# Reading an HPt domain interface, edit by edit

An arginine stands on one helix of the target, offering a binder both a positive charge and a long stem to lean against. Beside it lie a lysine and a hydrophobic patch. The target is an HPt domain-containing protein from Tyzzerella sp. An114, and the binder is a nanobody. Every structure and every change in binding described here comes from a computer model's assessment of predicted interfaces, with nothing measured.

Target sequence: MPMILKELSEILNIDLATTVARFGNNEMLFVRFIKKFPNDKTYSALCEAVENKDYKAIETSAHTLKGIAANLGLSEIQSFSDNIVIAVRNEKYDDIGELFVTLKSVYQKAIDAISCLE

Starting nanobody: EVKLVESGGGLVQPGGSLRLSCAASGSGSDMDAMGWYRQTPGKQRDLVADIYDDGDINYGDSVKGRFTISRDNTKNTVYLQMNSLKPEDTAVYYCYGVGEYAQMYWGQGTQVTVSS

Predicted starting complex, target first:
């Protein structure tokens, strides 16, 4: 079902004014880049790192995903990616599994909503 | 730190041509998008043209058919060929780039003046 940018922002809690300003107040440019987000390989790299319990790769991938999410105004993904970075840096490795389940949920919500964007 | 450096601006007669260049300095990565905005004093920046890593290209309505955007093979440099220039094209032209992690960069601008 088609969706306009304002509806997407309400579903995903995107601060459109601040976010689009980062893209030179160019909504079309922002829409182009948020539509590319599901194709970004950082999330799949994080998934693989979690599977392998490769904590350096987990930190790297989660930190990158946090940055992408921040630039696109995807505040939930940004926050839960940051939680994983913090867990690795504090050597709380047993927490990562549960934190990743939460991130996976907000990630799936985001890509489902973005797939409906006009 | 990535910086974008424009060149090729200047003074030209109506009907003339200029070629702008913009290069990412200090970058080890390709830009997913590069393009040009222009601004006249007291007005907001207007899209002139941009080009994406998949080769898709957009032009502003006022420059379509007269301007051509292109990129080099390294994707670090974008060019704007400006033909059939009009006094209305007079502006500061700003290069921009968007990196693979959606980070946005702006150049300092280069003046283009179309006047007899």
């Amino acid at each position: 079902m088609p969706m306009i940018l304002k509806e997407l922002s309400e579903i995903l809690n995107i601060d459109l004014a601040t976010t689009v300003a980062r893209f030179g107040n160019n909504e079309m440019l922002f829409v182009r880049f948020i539509k590319k987000f599901p194709n970004d390989k950082t999330y799949s790299a994080l998934c693989e790192a979690v599977e392998n319990k490769d904590y350096k790769a987990i930190e790297t991938s989660a930190h990158t995903l946090k940055g992408i999410a921040a630039n696109l105004g995807l505040s939930e993904i940004q926050s839960f990616s940051d939680n994983i970075v913090i867990a690795v840096r504090n050597e709380k490795y047993d927490d990562i599994g549960e934190l990743f389940v939460t991130l996976k949920s907000v990630y799936q919500k985001a890509i489902d909503a973005i797939s409906c964007l006009e | 730190e990535v910086k974008l450096v424009e060149s090729g601006g200047g003074l030209v007669q109506p009907g003339g041509s200029l070629r702008l260049s913009c290069a990412a300095s200090g970058s080890g990565s390709d830009m997913d998008a590069m393009g040009w905005y222009r601004q006249t004093p007291g007005k907001q920046r207007d899209l002139v043209a941009d080009i994406y890593d998949d080769g898709d290209i957009n032009y502003g309505d006022s420059v379509k058919g007269r301007f051509t955007i292109s990129r080099d093979n390294t994707k670090n440099t974008v060019y704007l060929q400006m033909n059939s220039l009009k006094p209305e094209d007079t502006a500061v032209y700003y290069c921009y780039g968007v990196g693979e992690y959606a980070q946005m960069y702006w150049g300092q601008g280069t003046q283009v003046t179309v006047s007899s």

Residues are numbered sequentially along each chain, without an antibody numbering scheme. At the outset, the binder's CDR1 and CDR2 loops face target Arg32, Lys36 and Phe33, while CDR3 stretches from target Phe23 and Leu29 to the helix bearing Thr64, Ile68 and Asn71.

Edits always refer to the binder. Each trial is compared with the current lead, the best design so far, which is initially the starting nanobody.

## Trial 1

What follows from Asp56 to Trp and Tyr101 to His? In CDR2, Asp56 rests against target Arg32 and forms a salt bridge with it. In CDR3, Tyr101 lies on target Thr64 and Ile68, its backbone hydrogen-bonded to Asn71.

Prediction: The calculation disfavors the pair. Trp56 gives up Arg32 and only grazes target Met28. His101 keeps the tyrosine's contacts and adds a hydrogen bond to target Asp40. The smaller ring may cover the helix less well, though either edit could be responsible.

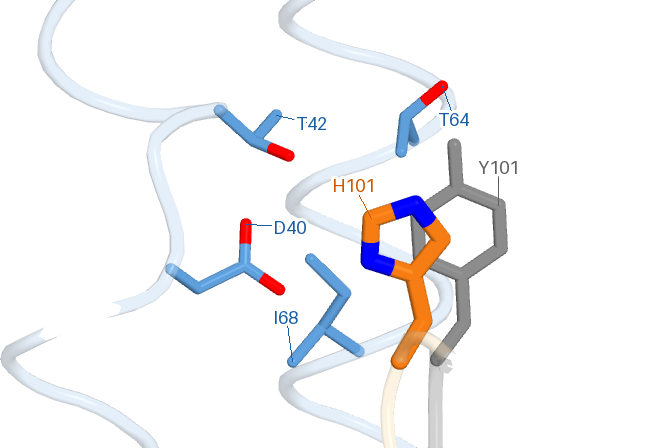
Tyr101 to His near target Asp40, Thr64 and Ile68, with the old side chain gray, the new one orange and target residues blue. Dashes in these pictures mark polar contacts in a single prediction; the text follows the consensus of the predictions, so the two can differ.

## Trial 2

How does the binder respond to Tyr52 to Glu, Asp54 to Ser and Ala102 to Ser? In CDR2, Tyr52 leans on target Leu29 and Arg32, and Asp54 pairs with Arg32. In CDR3, Ala102 touches target Leu72.

Prediction: Predicted binding is reduced. Glu52 forms salt bridges with Arg32 and Lys36, but Ser54 has no stable partner and Ser102 makes only glancing contact. The binder shifts, pulling CDR1 off target Phe33. New charge pairs apparently cannot replace the lost packing.

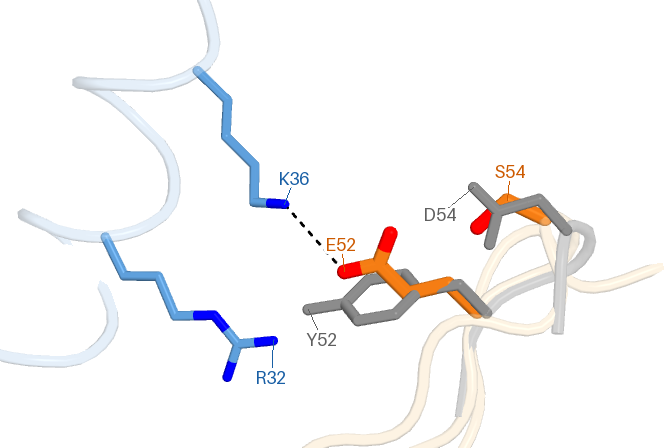
Tyr52 to Glu and Asp54 to Ser beside target Arg32 and Lys36, with the old binder overlaid on the new pose.

## Trial 3

What about Asp56 to Gln, Val98 to Ile and Tyr101 to Met? Asp56 pairs with target Arg32, Val98 in CDR3 sits against Leu29 and Phe33, and Tyr101 covers Thr64 and Ile68.

Prediction: This combination is disfavored by the calculation. Gln56 lets go of the target, while Ile98 additionally reaches Phe23 and Met101 adds Gly67. Touching more residues need not mean fitting better: a flexible methionine may be a poor substitute for a flat ring.

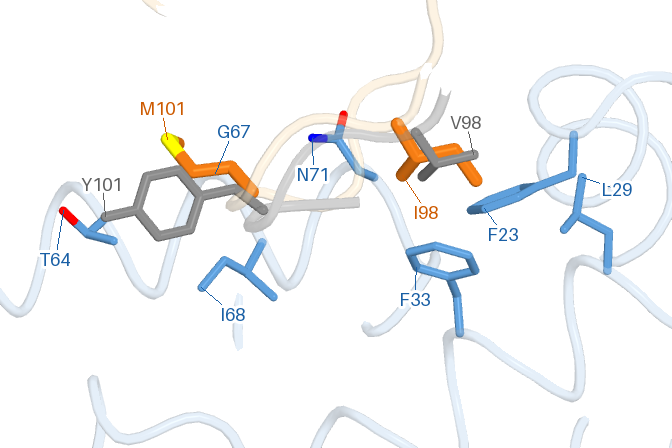
Tyr101 to Met and Val98 to Ile among target Phe23, Leu29, Phe33, Thr64 and Ile68.

## Trial 4

Where do Tyr52 to Ile and Val98 to Ala lead? Both original residues touch target Leu29, with Tyr52 also meeting Arg32 and Val98 meeting Phe33.

Prediction: Modelled binding is reduced. Ile52 merely brushes Arg32 and Lys36, and Ala98 retains only Phe33. The binder moves, and its CDR1 again leaves Phe33. The smaller side chains probably fill the space around Leu29 too poorly to hold the original orientation.

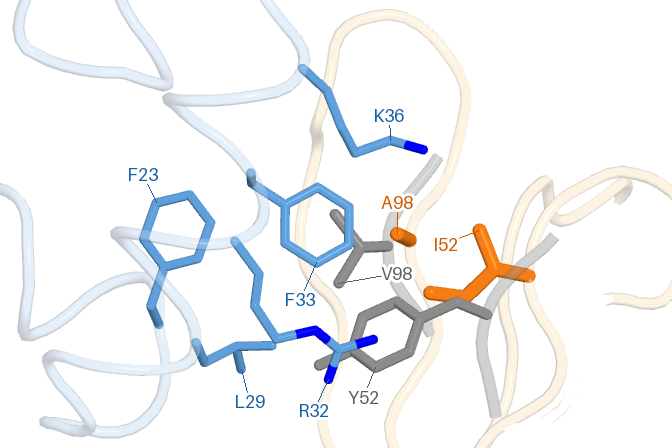
Tyr52 to Ile and Val98 to Ala near target Leu29, Arg32, Phe33 and Lys36.

## Trial 5

What comes of Tyr52 to Arg with Val98 to Ile? The tyrosine lies against target Leu29 and Arg32, the valine against Leu29 and Phe33.

Prediction: The calculation strongly disfavors these edits. The model cannot place the binder reliably, so there are no new contacts to read. Repulsion between Arg52 and target Arg32 is a plausible cause, especially since Ile98 still allowed a defined pose in trial 3.

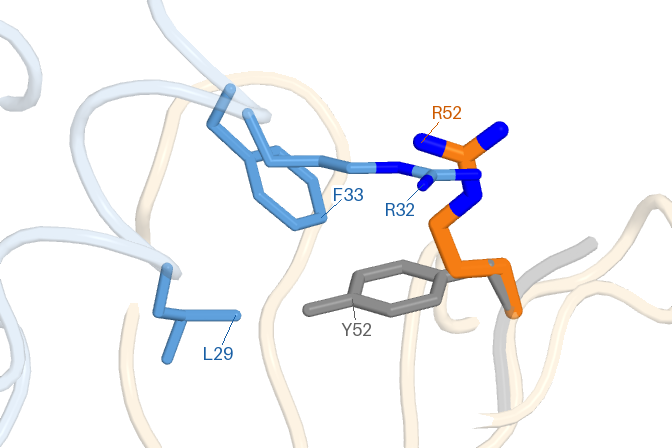
Tyr52 to Arg near target Leu29, Arg32 and Phe33, with the variant overlaid on the earlier design's pose.

## Trial 6

How do Met34 to Phe, Asp56 to Val and Glu100 to Arg fare? Met34 in CDR1 has no lasting target contact, Asp56 pairs with target Arg32, and Glu100 in CDR3 skims target Asp40.

Prediction: Predicted binding is improved, and this design becomes the current lead. Arg100 forms a salt bridge with Asp40, so attraction replaces a meeting of like charges. That is the likeliest explanation, although the edits are not separated. Phe34 makes no steady contact and Val56 only brushes Arg32, so the salt bridge from position 56 appears dispensable.

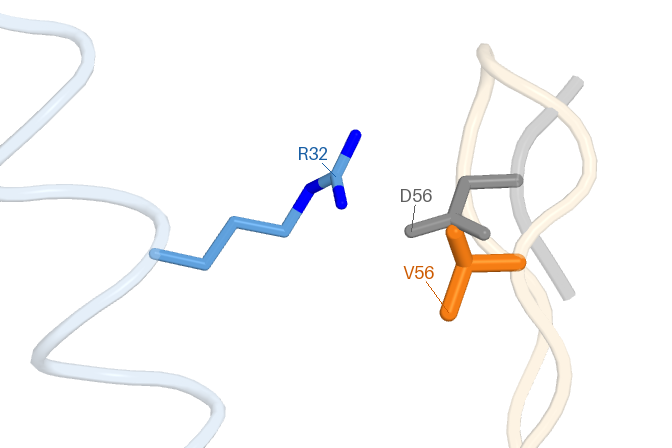
Asp56 to Val beside target Arg32.

## Trial 7

What happens with Gly99 to Asn and Gln103 to Lys? These CDR3 residues make only faint contact, Gly99 with target Phe33 and Gln103 with Asn71.

Prediction: The calculation favors the pair, which joins the previous trial's edits in the current lead. Lys103 settles against Asn71, while Asn99 still just grazes Phe33. Nearby, binder Arg100 gains a hydrogen bond to target Thr42, Ala102 reaches Phe23 and Met104 meets Gly24, although framework Tyr37 loses a hydrogen bond to the Gly24 backbone. The whole loop may be better seated.

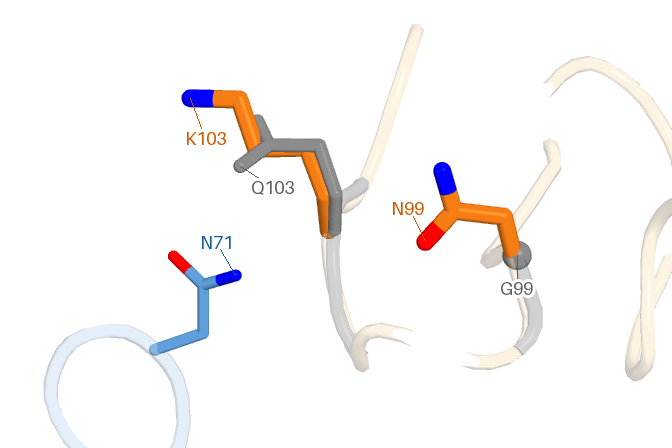
Gln103 to Lys and Gly99 to Asn, shown with target Asn71.

## Trial 8

What is the effect of Asp54 to Glu and Ala102 to Lys? Asp54 pairs with target Arg32, and Ala102 now nestles among Phe23, Phe33 and Leu72.

Prediction: Predicted binding is sharply reduced. Glu54 switches to Lys36. Lys102 pairs with Asp40 and touches Ile68 and Leu72, but leaves both phenylalanines. The pose changes, and binder Asp32 loses Phe33 and Lys36. A long, charged side chain probably cannot occupy the alanine's hydrophobic niche.

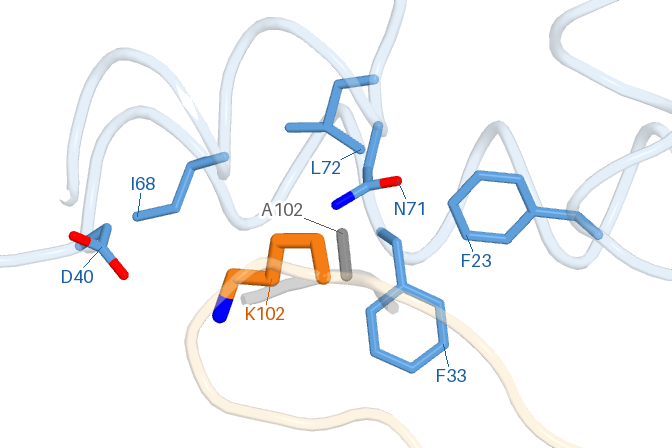
Ala102 to Lys among target Phe23, Phe33, Asp40, Ile68 and Leu72.

## Trial 9

What do Val56 to Gln, Arg100 to His and Lys103 to Ser bring? Val56 brushes target Arg32, Arg100 bonds to Asp40 and Thr42, and Lys103 rests on Asn71.

Prediction: The set is disfavored by the calculation. Each newcomer makes a hydrogen bond: Gln56 to Arg32, His100 to Asp40 and Ser103 to Asn71. These likely fail to repay the loss of the arginine's salt bridge and its link to Thr42.

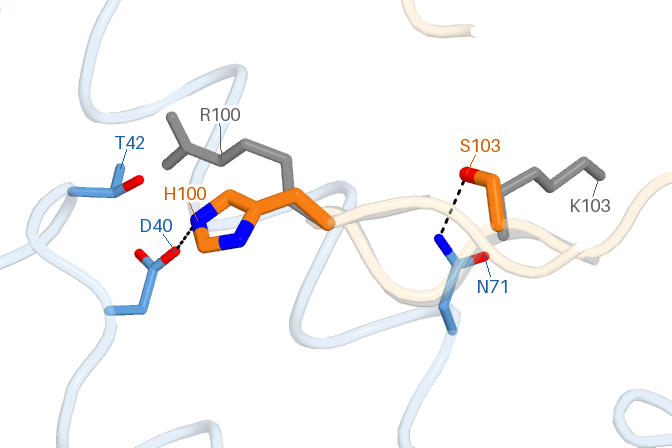
Arg100 to His and Lys103 to Ser near target Asp40, Thr42 and Asn71.

## Trial 10

How does the interface take Tyr52 to Asn and Tyr101 to Glu? One ring lies on target Leu29 and Arg32, the other on Thr64 and Ile68.

Prediction: Computed binding is greatly reduced. Asn52 loses Leu29 and Glu101 loses Thr64. Binder Asp54 also parts from Arg32, and Arg100 from Asp40 and Thr42. Besides covering hydrophobic surface, the rings may help position their charged neighbors.

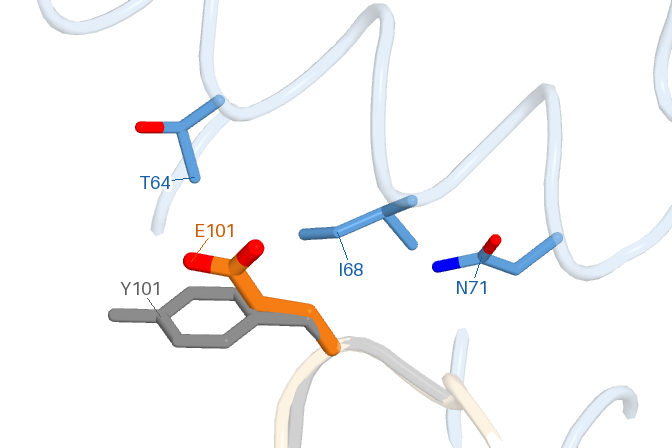
Tyr101 to Glu beside target Thr64, Ile68 and Asn71.

## Trial 11

What results from Asp30 to Asn, Phe34 to Met and Ile57 to Lys? None of these CDR1 and CDR2 residues touches the target consistently.

Prediction: Predicted binding is essentially unchanged, and the current lead stays. The replacements make no steady contact either. Restoring Met34 at no evident cost suggests that Phe34 contributed little in trial 6.

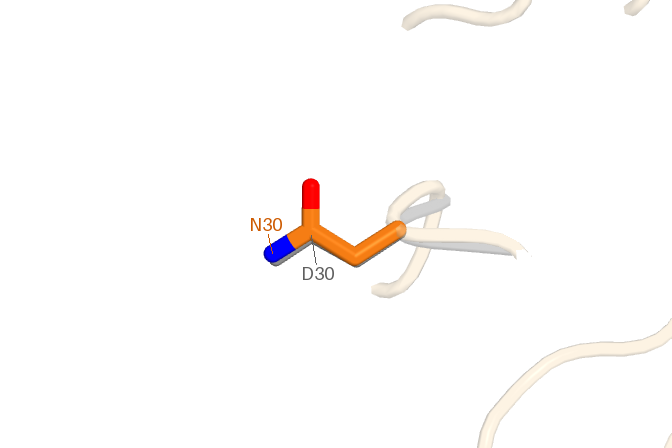
Asp30 to Asn, with no target residue close enough to draw.

## Trial 12

What about Asp32 to Ile, Tyr101 to Ser and Ala102 to Ser? Binder Asp32 in CDR1 touches target Phe33 and pairs with Lys36. Tyr101 covers Thr64 and Ile68, and Ala102 meets Phe23, Phe33 and Leu72.

Prediction: The calculation heavily disfavors this variant. Ile32 keeps the packing without the salt bridge, Ser101 retains only the backbone bond to Asn71, and Ser102 loses Phe23. Binder Asp53 releases Lys36, and Arg100 releases Asp40 and Thr42. Simultaneous losses of charge pairing and packing probably explain the size of the drop.

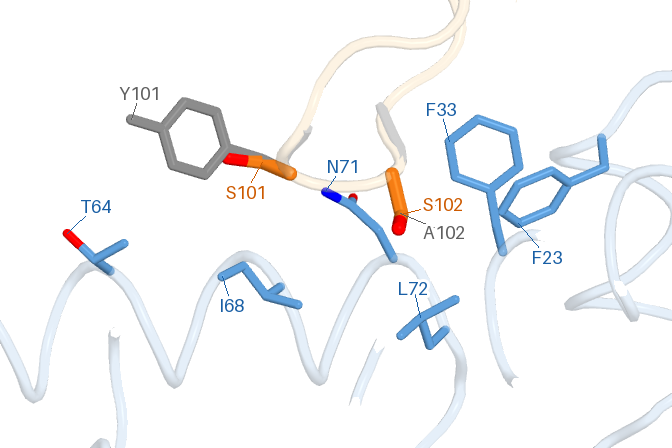
Ala102 to Ser and Tyr101 to Ser near target Phe23, Phe33, Thr64, Ile68 and Leu72.

## Trial 13

Where do Ser29 to Ala and Lys103 to Arg leave the design? Binder Ser29 in CDR1 has no stable partner, while Lys103 leans on target Asn71.

Prediction: Modelled binding is about level, so neither edit is kept. Ala29 stays unengaged, Arg103 only skims Asn71, and binder Ala102 slips off Phe23. Position 103 seems to tolerate either long, positive side chain.

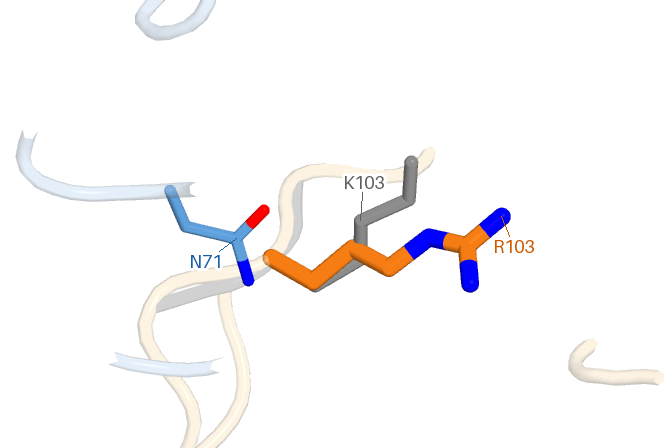
Lys103 to Arg beside target Asn71.

## Trial 14

How do Val98 to Ile, Tyr101 to Trp and Lys103 to Asn play out? In the current lead, Val98 touches target Phe33, Tyr101 covers Thr64 and Ile68, and Lys103 meets Asn71.

Prediction: Predicted binding is reduced. Ile98 adds Phe23 and Leu29, Trp101 keeps the tyrosine's partners, and Asn103 hydrogen-bonds to Asn71. However, binder Ala102 loses Phe33 and Leu72, and Tyr37 loses its hydrogen bond to target Asn26. Extra bulk may lever the loop out of its niche.

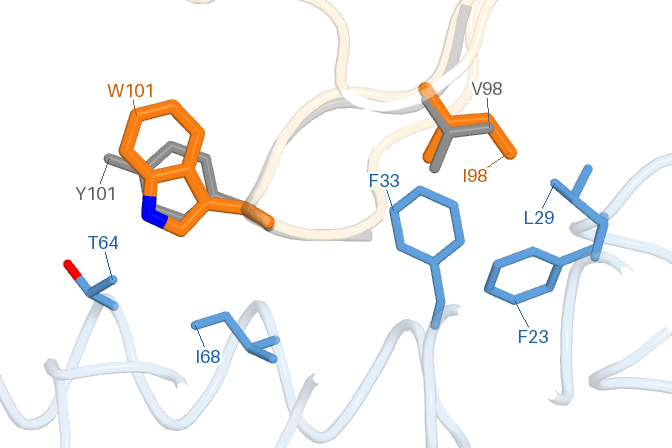
Tyr101 to Trp and Val98 to Ile among target Phe23, Leu29, Phe33, Thr64 and Ile68.

## Trial 15

What follows from Asp30 to Asn, Lys103 to Arg and Met104 to Arg? Asp30 has no steady contact, Lys103 rests on target Asn71, and Met104 in CDR3 lies against Phe23 and Gly24.

Prediction: These edits are disfavored by the calculation. Arg104 keeps Phe23 and hydrogen-bonds to Asn71 and the backbone of target Arg22, but sits near that arginine's positive charge. Binder Arg100 loses Asp40 and Thr42. Asn30 remains unengaged and Arg103 grazes Asn71; both appeared in neutral trials, making Arg104 the main suspect.

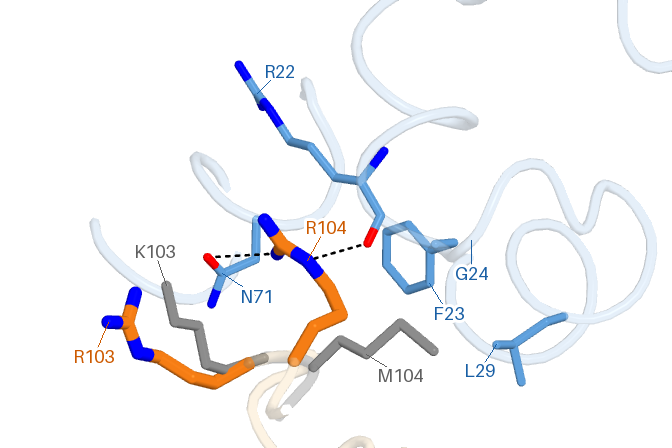
Met104 to Arg and Lys103 to Arg near target Arg22, Phe23, Gly24 and Asn71.

## Trial 16

What comes of Asp53 to Leu, Arg100 to Asn and Ala102 to Ile? Asp53 in CDR2 now pairs with target Arg32 and Lys36, Arg100 bonds to Asp40 and Thr42, and Ala102 sits among Phe23, Phe33 and Leu72.

Prediction: Predicted binding is much reduced. Leu53 finds no stable partner and Asn100 scarcely reaches Asp40. Ile102 keeps the alanine's contacts and adds Ile68, but this apparently cannot offset losing salt bridges in both CDR2 and CDR3.

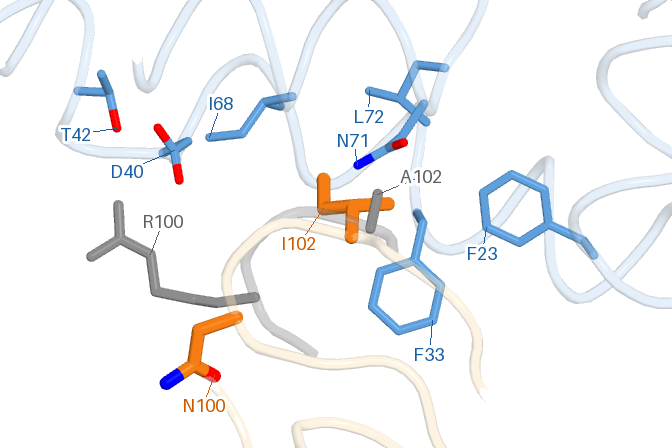
Ala102 to Ile and Arg100 to Asn near target Phe23, Phe33, Asp40, Thr42 and Leu72.

## Trial 17

How do Tyr52 to Trp and Lys103 to Tyr fare? Tyr52 lies against target Leu29 and Arg32, and Lys103 against Asn71.

Prediction: The calculation disfavors the pair. Trp52 extends its reach to Phe33 and Lys36, and Tyr103 keeps Asn71. Meanwhile, binder Ala102 loses Phe33 and Met104 loses Gly24. The bulkier residues may crowd CDR3, though the contacts do not show which edit is to blame.

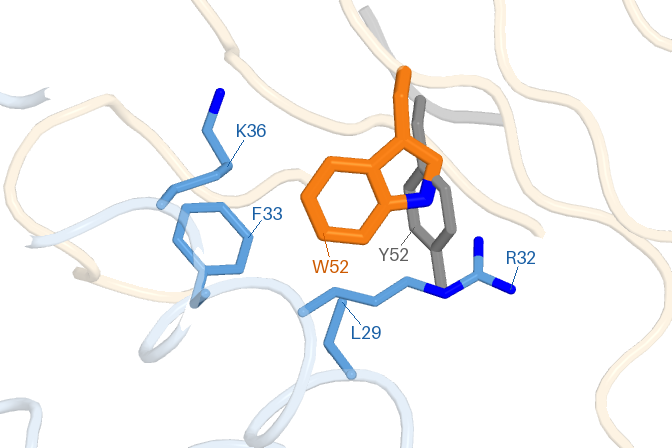
Tyr52 to Trp among target Leu29, Arg32, Phe33 and Lys36.

## What this target wants

The best design overall is the lead from trial 7, carrying Met34 to Phe, Asp56 to Val, Gly99 to Asn, Glu100 to Arg and Gln103 to Lys. Its interface is modelled with confidence, and its predicted binding is greatly improved over the start.

Final nanobody: EVKLVESGGGLVQPGGSLRLSCAASGSGSDMDAFGWYRQTPGKQRDLVADIYDDGVINYGDSVKGRFTISRDNTKNTVYLQMNSLKPEDTAVYYCYGVNRYAKMYWGQGTQVTVSS

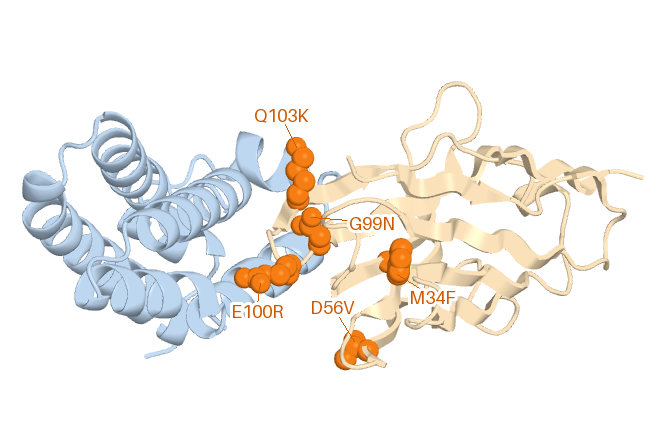
The final complex, with the target pale blue, the binder pale orange and the side chains that differ from the start as orange spheres.

The predictions favor matched charges around a closely fitted hydrophobic patch. Binder aspartates at 32, 53 and 54 answer target Arg32 and Lys36, while Arg100 answers Asp40 and Thr42. Tyr52 suits target Leu29 and Arg32, and Tyr101 suits Thr64 and Ile68. Every variant replacing either tyrosine is disfavored, though always alongside other edits.

Against target Phe23, Phe33 and Leu72, the calculation favors modest nonpolar side chains, supplied by binder Ala33, Val98, Ala102 and Met104. Binder Tyr96 covers Leu29, Tyr37 hydrogen-bonds to Asn26, and lysine or arginine serves at 103, beside Asn71. Binder positions 29, 30, 34 and 57 appear tolerant.

The predictions argue against placing positive charge near target Arg32 or Arg22, putting polar groups at binder position 102, and adding contacts at the expense of the salt bridges or the seating of CDR3.